Target, the C-terminal knotted domain of ketol-acid reductoisomerase from Pyrococcus abyssi: TFKDETESDLIGEQLVLVGGLIELIKKGFEVLVELGYPPELAYFEACNEAKLIMDLIYERGFTGMLKAVSDTAKYGGLTVGPKVIDDHVKENMKKFAERVRSGEFAKEWISKADKASEVLEELMKPIEEHEIEKVGRFIRKMSGLE

Starting design, a 78-residue helical minibinder: SRDMEIVRMIARAAYERAQRVERYISEQGDDPRLLPELLRYLRFVLNFIAKYKNEGEIGELLRSMEAMRQEVLARLAQ

Structure prediction before any mutation:
Amino acid sequence: TFKDETESDLIGEQLVLVGGLIELIKKGFEVLVELGYPPELAYFEACNEAKLIMDLIYERGFTGMLKAVSDTAKYGGLTVGPKVIDDHVKENMKKFAERVRSGEFAKEWISKADKASEVLEELMKPIEEHEIEKVGRFIRKMSGLE
Amino acid sequence: SRDMEIVRMIARAAYERAQRVERYISEQGDDPRLLPELLRYLRFVLNFIAKYKNEGEIGELLRSMEAMRQEVLARLAQ
């Protein structure tokens, strides 16, 4: 129904497409930099490579993508992935999906409607100022994308 | 230099990835939807490392990926 489509769009974008992907990539980048790897390499590994991986998933599914990577990547990804994105993460996802289904998210957002631009600007600042954005601009410029 | 070390690490990682993906695509009959994505990946990396084309291992990796790019272009023309 229309309600189901609206709710699933919000849940999908919050948990995965907009919220989840930004946080996963950003935190992967942060960990690599904190461990002493060059930020450019960290960006390449955590962010830039993700596009090719997603293209493979889009065309051939998870199984197809896994067949296209090394045995080491396969083993590491399959054993570590469930431990990093574990059942606790899934329980959090359910919690915030219920906020959408119950109307709590909509109520919160509507209450901010008259200041929406200011609220969004403040929420965007940590992303805009993050090292990943500076490094990303450099990588895109050197690669001819900007 | 440090910049060259970073570029060398990226070039190695990129070449290994490209080789694996290319092998998979070949096994799938040169899927016309995946070959262009490999081309875009190769072009991205080649542009990134181009400045160091005369620098030892980076130069070798650049030539290998350029050869792969040309081979993929030829297969797309079929």

The target site was mostly helical. It combined nonpolar side chains (Phe44, Leu52, Leu56, Phe138, Ile139, Met142) with acidic ones (Glu40, Glu49, Asp55, Glu59) and basic ones (Lys51, Arg60, Lys67), and took in a loop at Val69 and Ser70. All structures and binding effects below came from computation, not experiment. Each variant was made from, and compared with, the best design up to that point, called the reference. Swaps always refer to binder residues.

Met9→Gln + Gln70→Asp changed helices 1 and 3 of the starting design, which had no reliable pose from which to read contacts. Predicted binding held steady. The variant could not be placed with confidence either, and the starting design remained the reference.

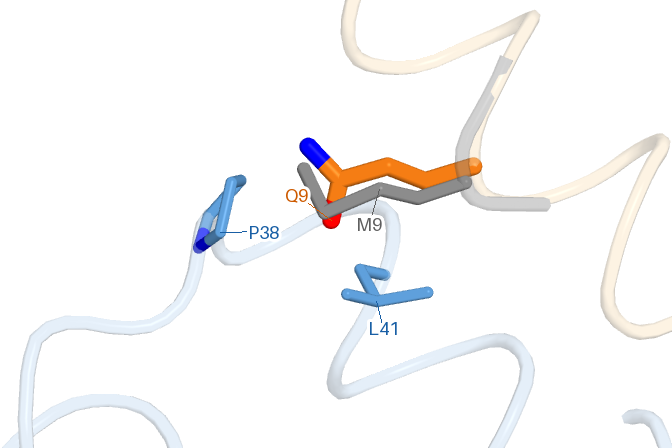
Met9→Gln near target Pro38 and Leu41, with the old side chain in gray, the new one in orange and target residues in blue. Each close-up shows one of several predicted models, with close polar atoms joined by dashes; some don't hold up in repeat predictions, and the text doesn't count them.

Tyr24→Phe + Glu37→Ile removed a hydroxyl from helix 1 and a charge from helix 2, again at positions whose contacts were unknown. This variant was predicted to be a stronger binder and became the reference. It took up a defined pose, with Phe24 against target Gly64, Lys67 and Ala68, and Ile37 against target Asp55, Leu56 and Glu59. Isoleucine plausibly covered the leucine while sparing the two target acids a like-charged neighbor, although the swaps were not separated here.

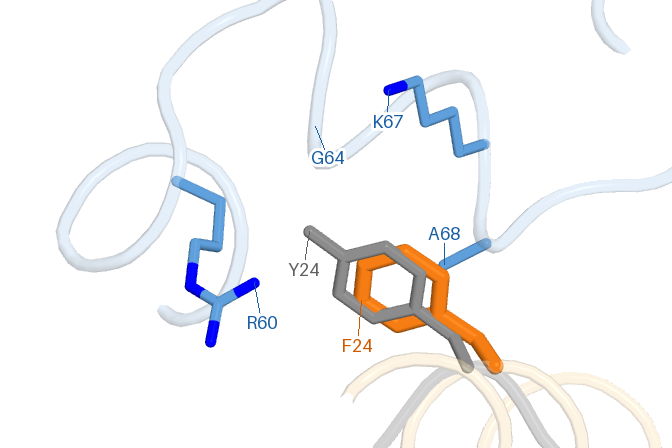
Tyr24→Phe beside target Arg60, Gly64, Lys67 and Ala68.

Phe24→Leu + Asp31→Glu replaced the ring lying on target Gly64, Lys67 and Ala68 and lengthened a loop residue that formed a salt bridge with target Arg60. The modelled outcome was essentially no change, and neither swap was kept. Leu24 still met target Lys67 and Ala68, while Glu31 had no lasting partner. The backbone of binder Gly29 gained a hydrogen bond to target Arg60, which may have offset the lost bridge.

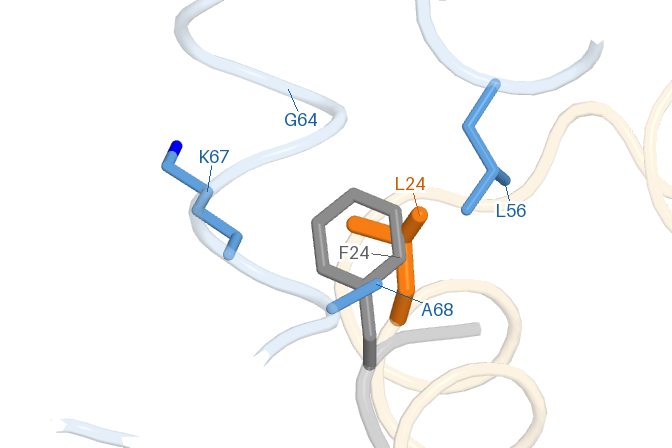
Phe24→Leu with target Leu56, Gly64, Lys67 and Ala68.

Asp3→Glu + Arg20→Asp altered two helix 1 residues, the first without a consistent contact and the second resting on target Val69. The pair was predicted to be strongly affinity-enhancing and was carried forward. Glu3 reached target Phe138, and Asp20 lay against target Val69 and Ser70, hydrogen bonding to the Ser70 backbone. A short acid may suit this loop better than a long cation, particularly with target Lys67 nearby, but either swap could have contributed.

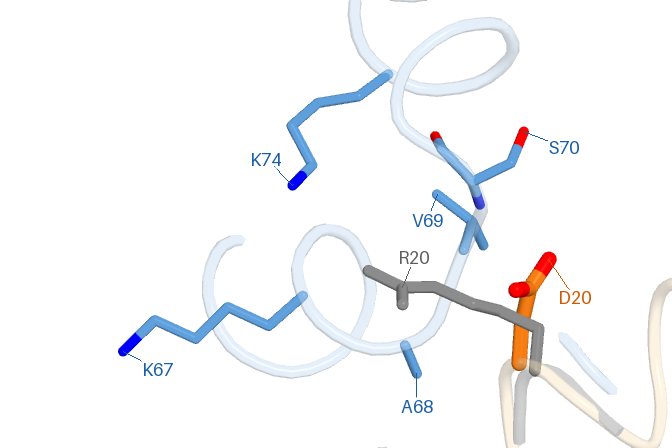
Arg20→Asp among target Lys67, Ala68, Val69, Ser70 and Lys74.

Met9→Phe + Ile37→Arg changed a methionine that touched target Pro38 and Leu41 and the isoleucine on target Asp55, Leu56 and Glu59. Predicted binding deteriorated sharply, and the reference stood. No reliable pose remained. Arginine may have been a poor cover for target Leu56 despite the flanking acids, or the rigid phenylalanine may not have fitted.

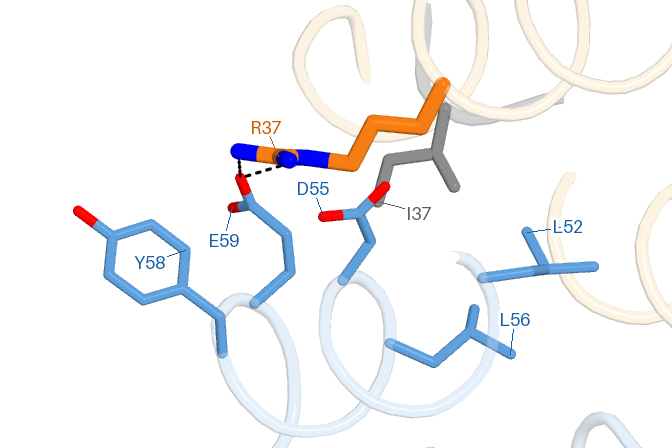
Ile37→Arg with target Leu52, Asp55, Leu56, Tyr58 and Glu59.

Arg33→Asn shortened a loop residue that lay along target Glu59 and formed a salt bridge with it. The variant was computed to be a weaker binder than the reference and was set aside. Asn33 only grazed that glutamate, suggesting that the arginine's reach and positive charge had been useful there.

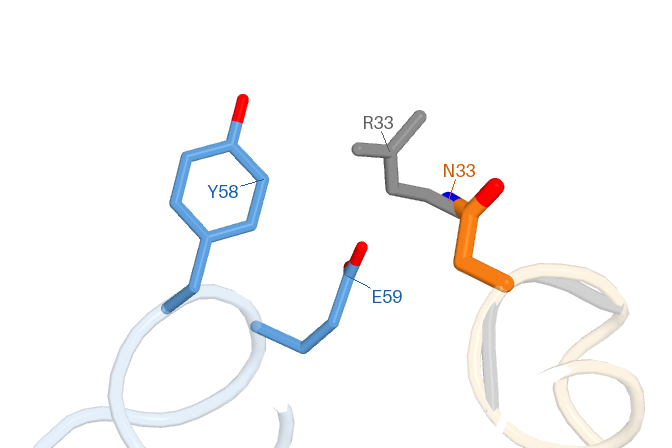
Arg33→Asn next to target Tyr58 and Glu59.

Gln28→Glu + Ile37→Leu changed a hydrogen-bond partner of target Arg60 and the side chain contacting target Asp55, Leu56 and Glu59. The outcome for predicted engagement was no appreciable change, so the reference was retained. Glu28 formed a salt bridge with target Arg60, whereas Leu37 touched only target Asp55. With several contacts also shifting elsewhere, gains and losses may have balanced.

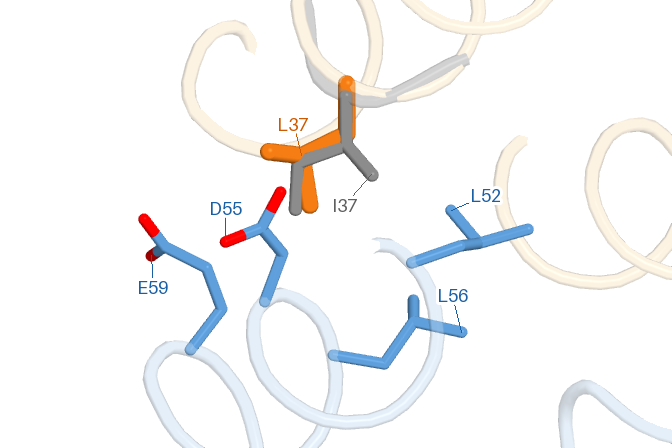
Ile37→Leu beside target Leu52, Asp55, Leu56 and Glu59.

Gln28→Asp, made alone, placed a shorter, acidic residue where glutamine had hydrogen bonded to target Arg60. It was affinity-neutral in the model and was not adopted. Asp28 made a salt bridge to that arginine, but binder Asp20 and Asn47 lost hydrogen bonds to the target backbone. An added charge pair at this position apparently offered little net benefit.

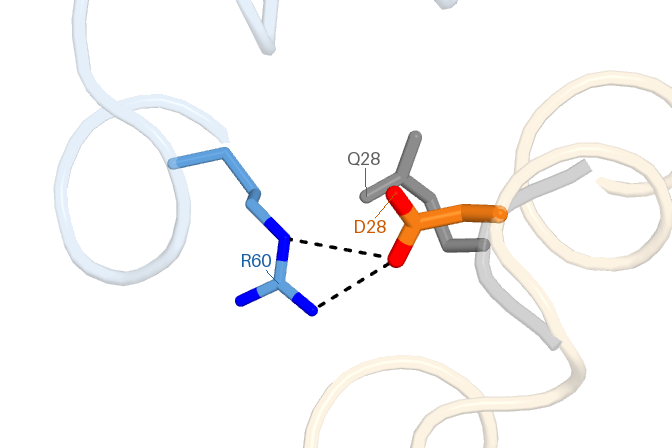
Gln28→Asp with target Arg60.

Phe24→Tyr restored the hydroxyl to a ring that now contacted target Arg60, Gly64, Lys67 and Ala68. Predicted binding improved slightly, making this the reference. Tyr24 touched the same residues, and binder Gln28 lost its hydrogen bond to target Arg60, so the contacts did not explain the gain. The result did suggest that the earlier benefit of Tyr24→Phe + Glu37→Ile had come from position 37.

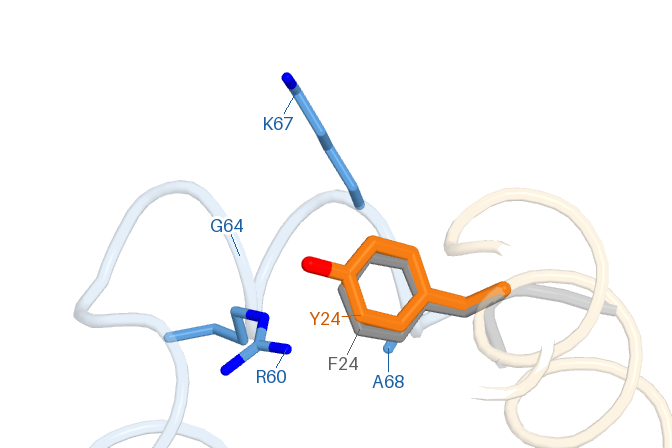
Phe24→Tyr with target Arg60, Gly64, Lys67 and Ala68.

Ile6→Lys + Ile10→His replaced two helix 1 residues, the first against target Pro38 and Glu40 and the second against target Phe44. The variant was predicted to be a far weaker binder and was dropped. It could no longer be placed confidently on the target. This stretch of helix probably depended on nonpolar packing, though the two positions could not be weighed separately.

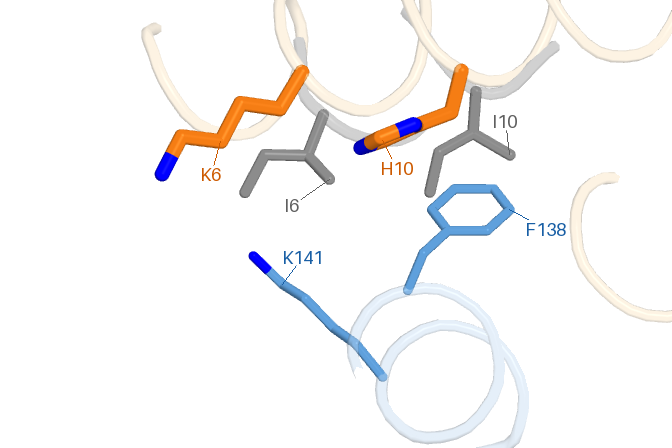
Ile6→Lys + Ile10→His, with the old binder laid onto the new pose and target Phe138 and Lys141 drawn.

Tyr24→Asp + Gln28→His exchanged the ring spanning target Arg60, Gly64, Lys67 and Ala68 and a glutamine in marginal contact with target Arg60. The computed outcome was a large loss, and the reference was unchanged. Asp24 paired with target Arg60 but no longer covered Gly64, and His28 met target Lys67. Binder Asp31 lost its own bridge to target Arg60. A small acid likely could not stand in for a broad packing surface, although the histidine may have shared responsibility.

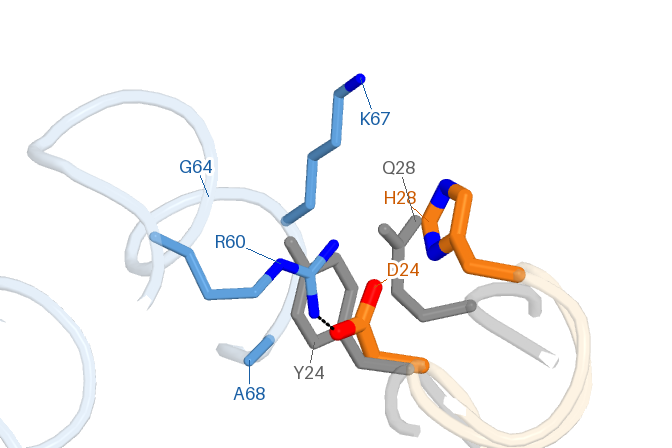
Tyr24→Asp + Gln28→His near target Arg60, Gly64, Lys67 and Ala68.

Arg40→Tyr changed a helix 2 residue that formed a salt bridge with target Asp55 while sitting close to the like charge of target Lys51. The swap was predicted to be affinity-reducing and was not kept. Tyr40 leaned on target Lys51, and a few contacts appeared elsewhere. A bulky neutral ring may have been less suitable than a charged side chain beside this charged pair.

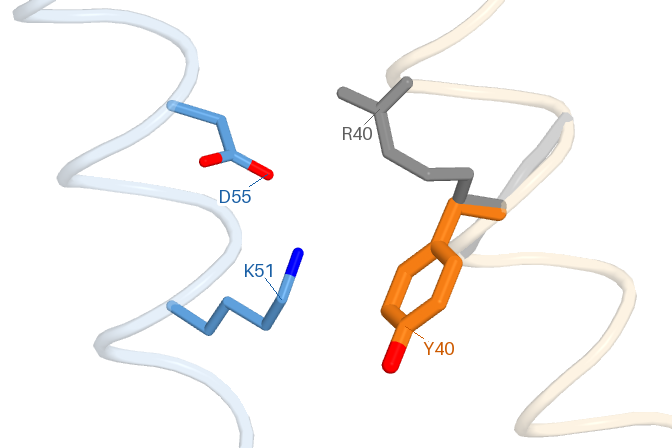
Arg40→Tyr with target Lys51 and Asp55.

Arg40→Glu + Ile49→Ser reversed the charge next to target Lys51 and Asp55 and replaced an isoleucine that had no persistent target contact. Modelled binding improved, and both swaps entered the reference. Glu40 only brushed target Lys51, and Ser49 found no steady partner. Turning repulsion from the lysine into attraction could have outweighed the lost salt bridge, but no firm new contact supported this, and an effect of Ser49 was not excluded.

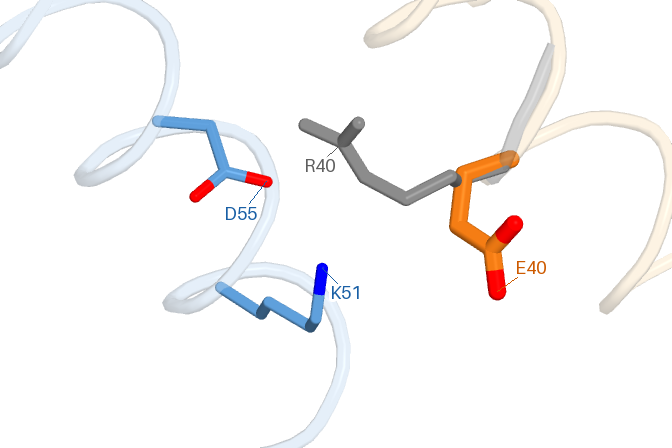
Arg40→Glu with target Lys51 and Asp55.

Ala14→Ile + Asp20→Ile changed an alanine that scarcely reached target Phe44 and the aspartate on target Val69 and Ser70. This variant was expected to be a slightly weaker binder and was not carried forward. Ile14 made fuller contact with target Phe44, while the binder's own Phe44 lost contact with that ring. Ile20 kept both loop contacts. The added bulk may simply have traded one contact for another, with a small cost from losing the polar group at the loop.

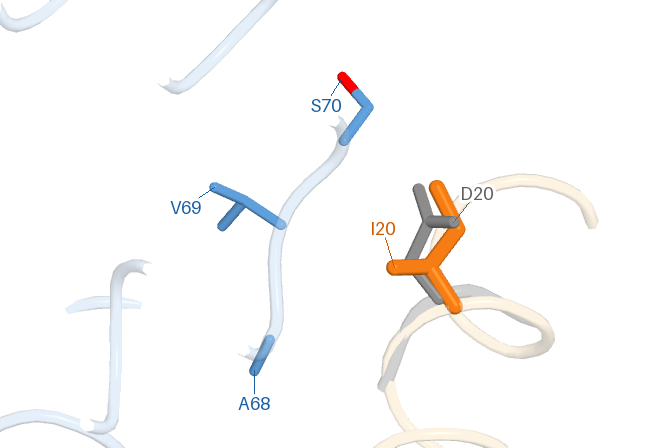
Asp20→Ile beside target Ala68, Val69 and Ser70.

Asp31→Gln + Leu34→Trp neutralized the loop's salt bridge partner for target Arg60 and enlarged a helix 2 residue lying on target Glu59 and Arg60. The outcome for predicted engagement was a large loss, and both swaps were discarded. Gln31 held target Arg60 through a backbone hydrogen bond. Trp34 spread onto target Leu56, Gly64 and Ala68, while binder Tyr24 lost target Gly64 and binder Ile37 lost target Leu56. Because an earlier variant had tolerated losing the Asp31 bridge, crowding by tryptophan seemed the likelier cause, though it was not isolated.

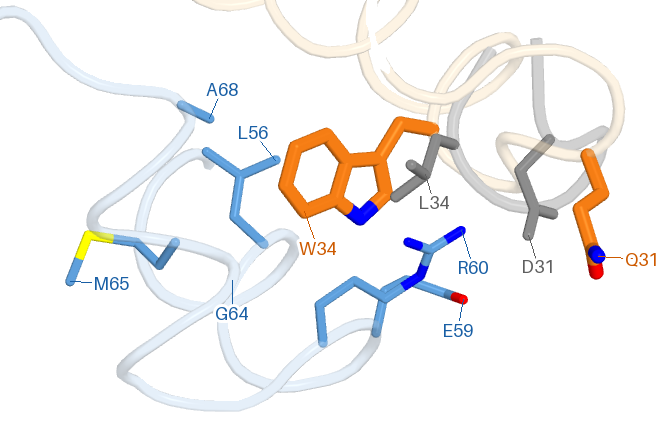
Asp31→Gln + Leu34→Trp among target Leu56, Glu59, Arg60, Gly64, Met65 and Ala68.

Arg2→Tyr replaced a residue at the start of helix 1 that formed a salt bridge with target Glu40. It was computed to be affinity-neutral, leaving the reference in place. Tyr2 rested against the same glutamate and hydrogen bonded to it, and binder Ile6 regained target Pro38. These contacts presumably made up for the charge pair.

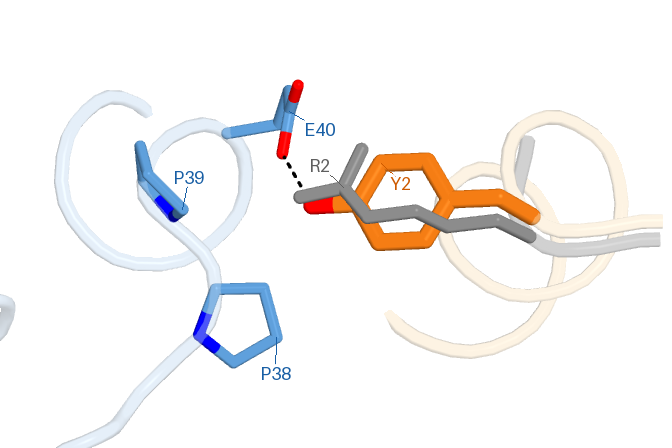
Arg2→Tyr near target Pro38, Pro39 and Glu40.

The best design overall carried Asp3→Glu + Arg20→Asp + Glu37→Ile + Arg40→Glu + Ile49→Ser, with position 24 back at its original tyrosine. It was predicted to bind far better than the starting design, and its interface was modelled with moderate confidence.

Final sequence: SREMEIVRMIARAAYERAQDVERYISEQGDDPRLLPILLEYLRFVLNFSAKYKNEGEIGELLRSMEAMRQEVLARLAQ

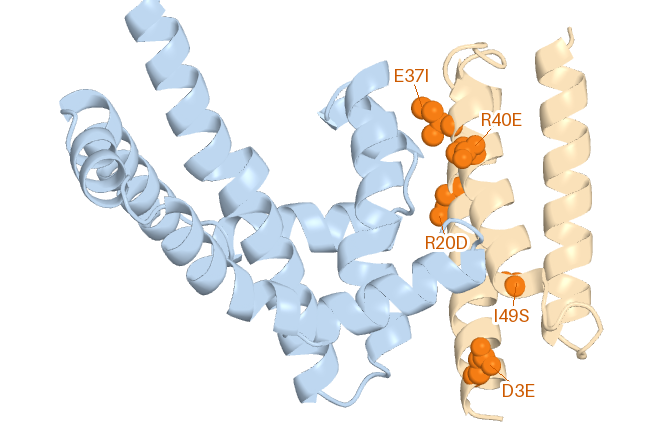
The whole final complex, with the target in pale blue, the binder in pale orange and side chains that differ from the start as orange spheres.

Overall, the predictions favored nonpolar packing from two binder helices, edged by polar contacts. On helix 1, this meant Ile6 and Ile10 against target Glu40 and Phe44, and a sizeable uncharged residue at position 24 over target Gly64, Lys67 and Ala68, with tyrosine narrowly preferred. On helix 2, it meant leucine at position 34 and an aliphatic residue at 37, near target Leu56 and Glu59. Binder Arg17 and Tyr41 engaged target Glu49 and Leu52, and binder Phe44 and Phe48 covered target Ile139 and its neighbors, but these positions were never varied.

Among the polar positions, the predictions favored arginine at 33 for target Glu59. They also favored acids at 3, at 20 by the target loop and at 40 near target Lys51, although each arrived with a second swap. Positions 2 and 28 tolerated some alternatives without gain. The models disfavored asparagine at 33 and tyrosine at 40. The largest predicted losses, all from paired swaps, argued against charged or polar residues at packing positions 6, 10, 24 and 37, and against a side chain at 34 large enough to displace its neighbors.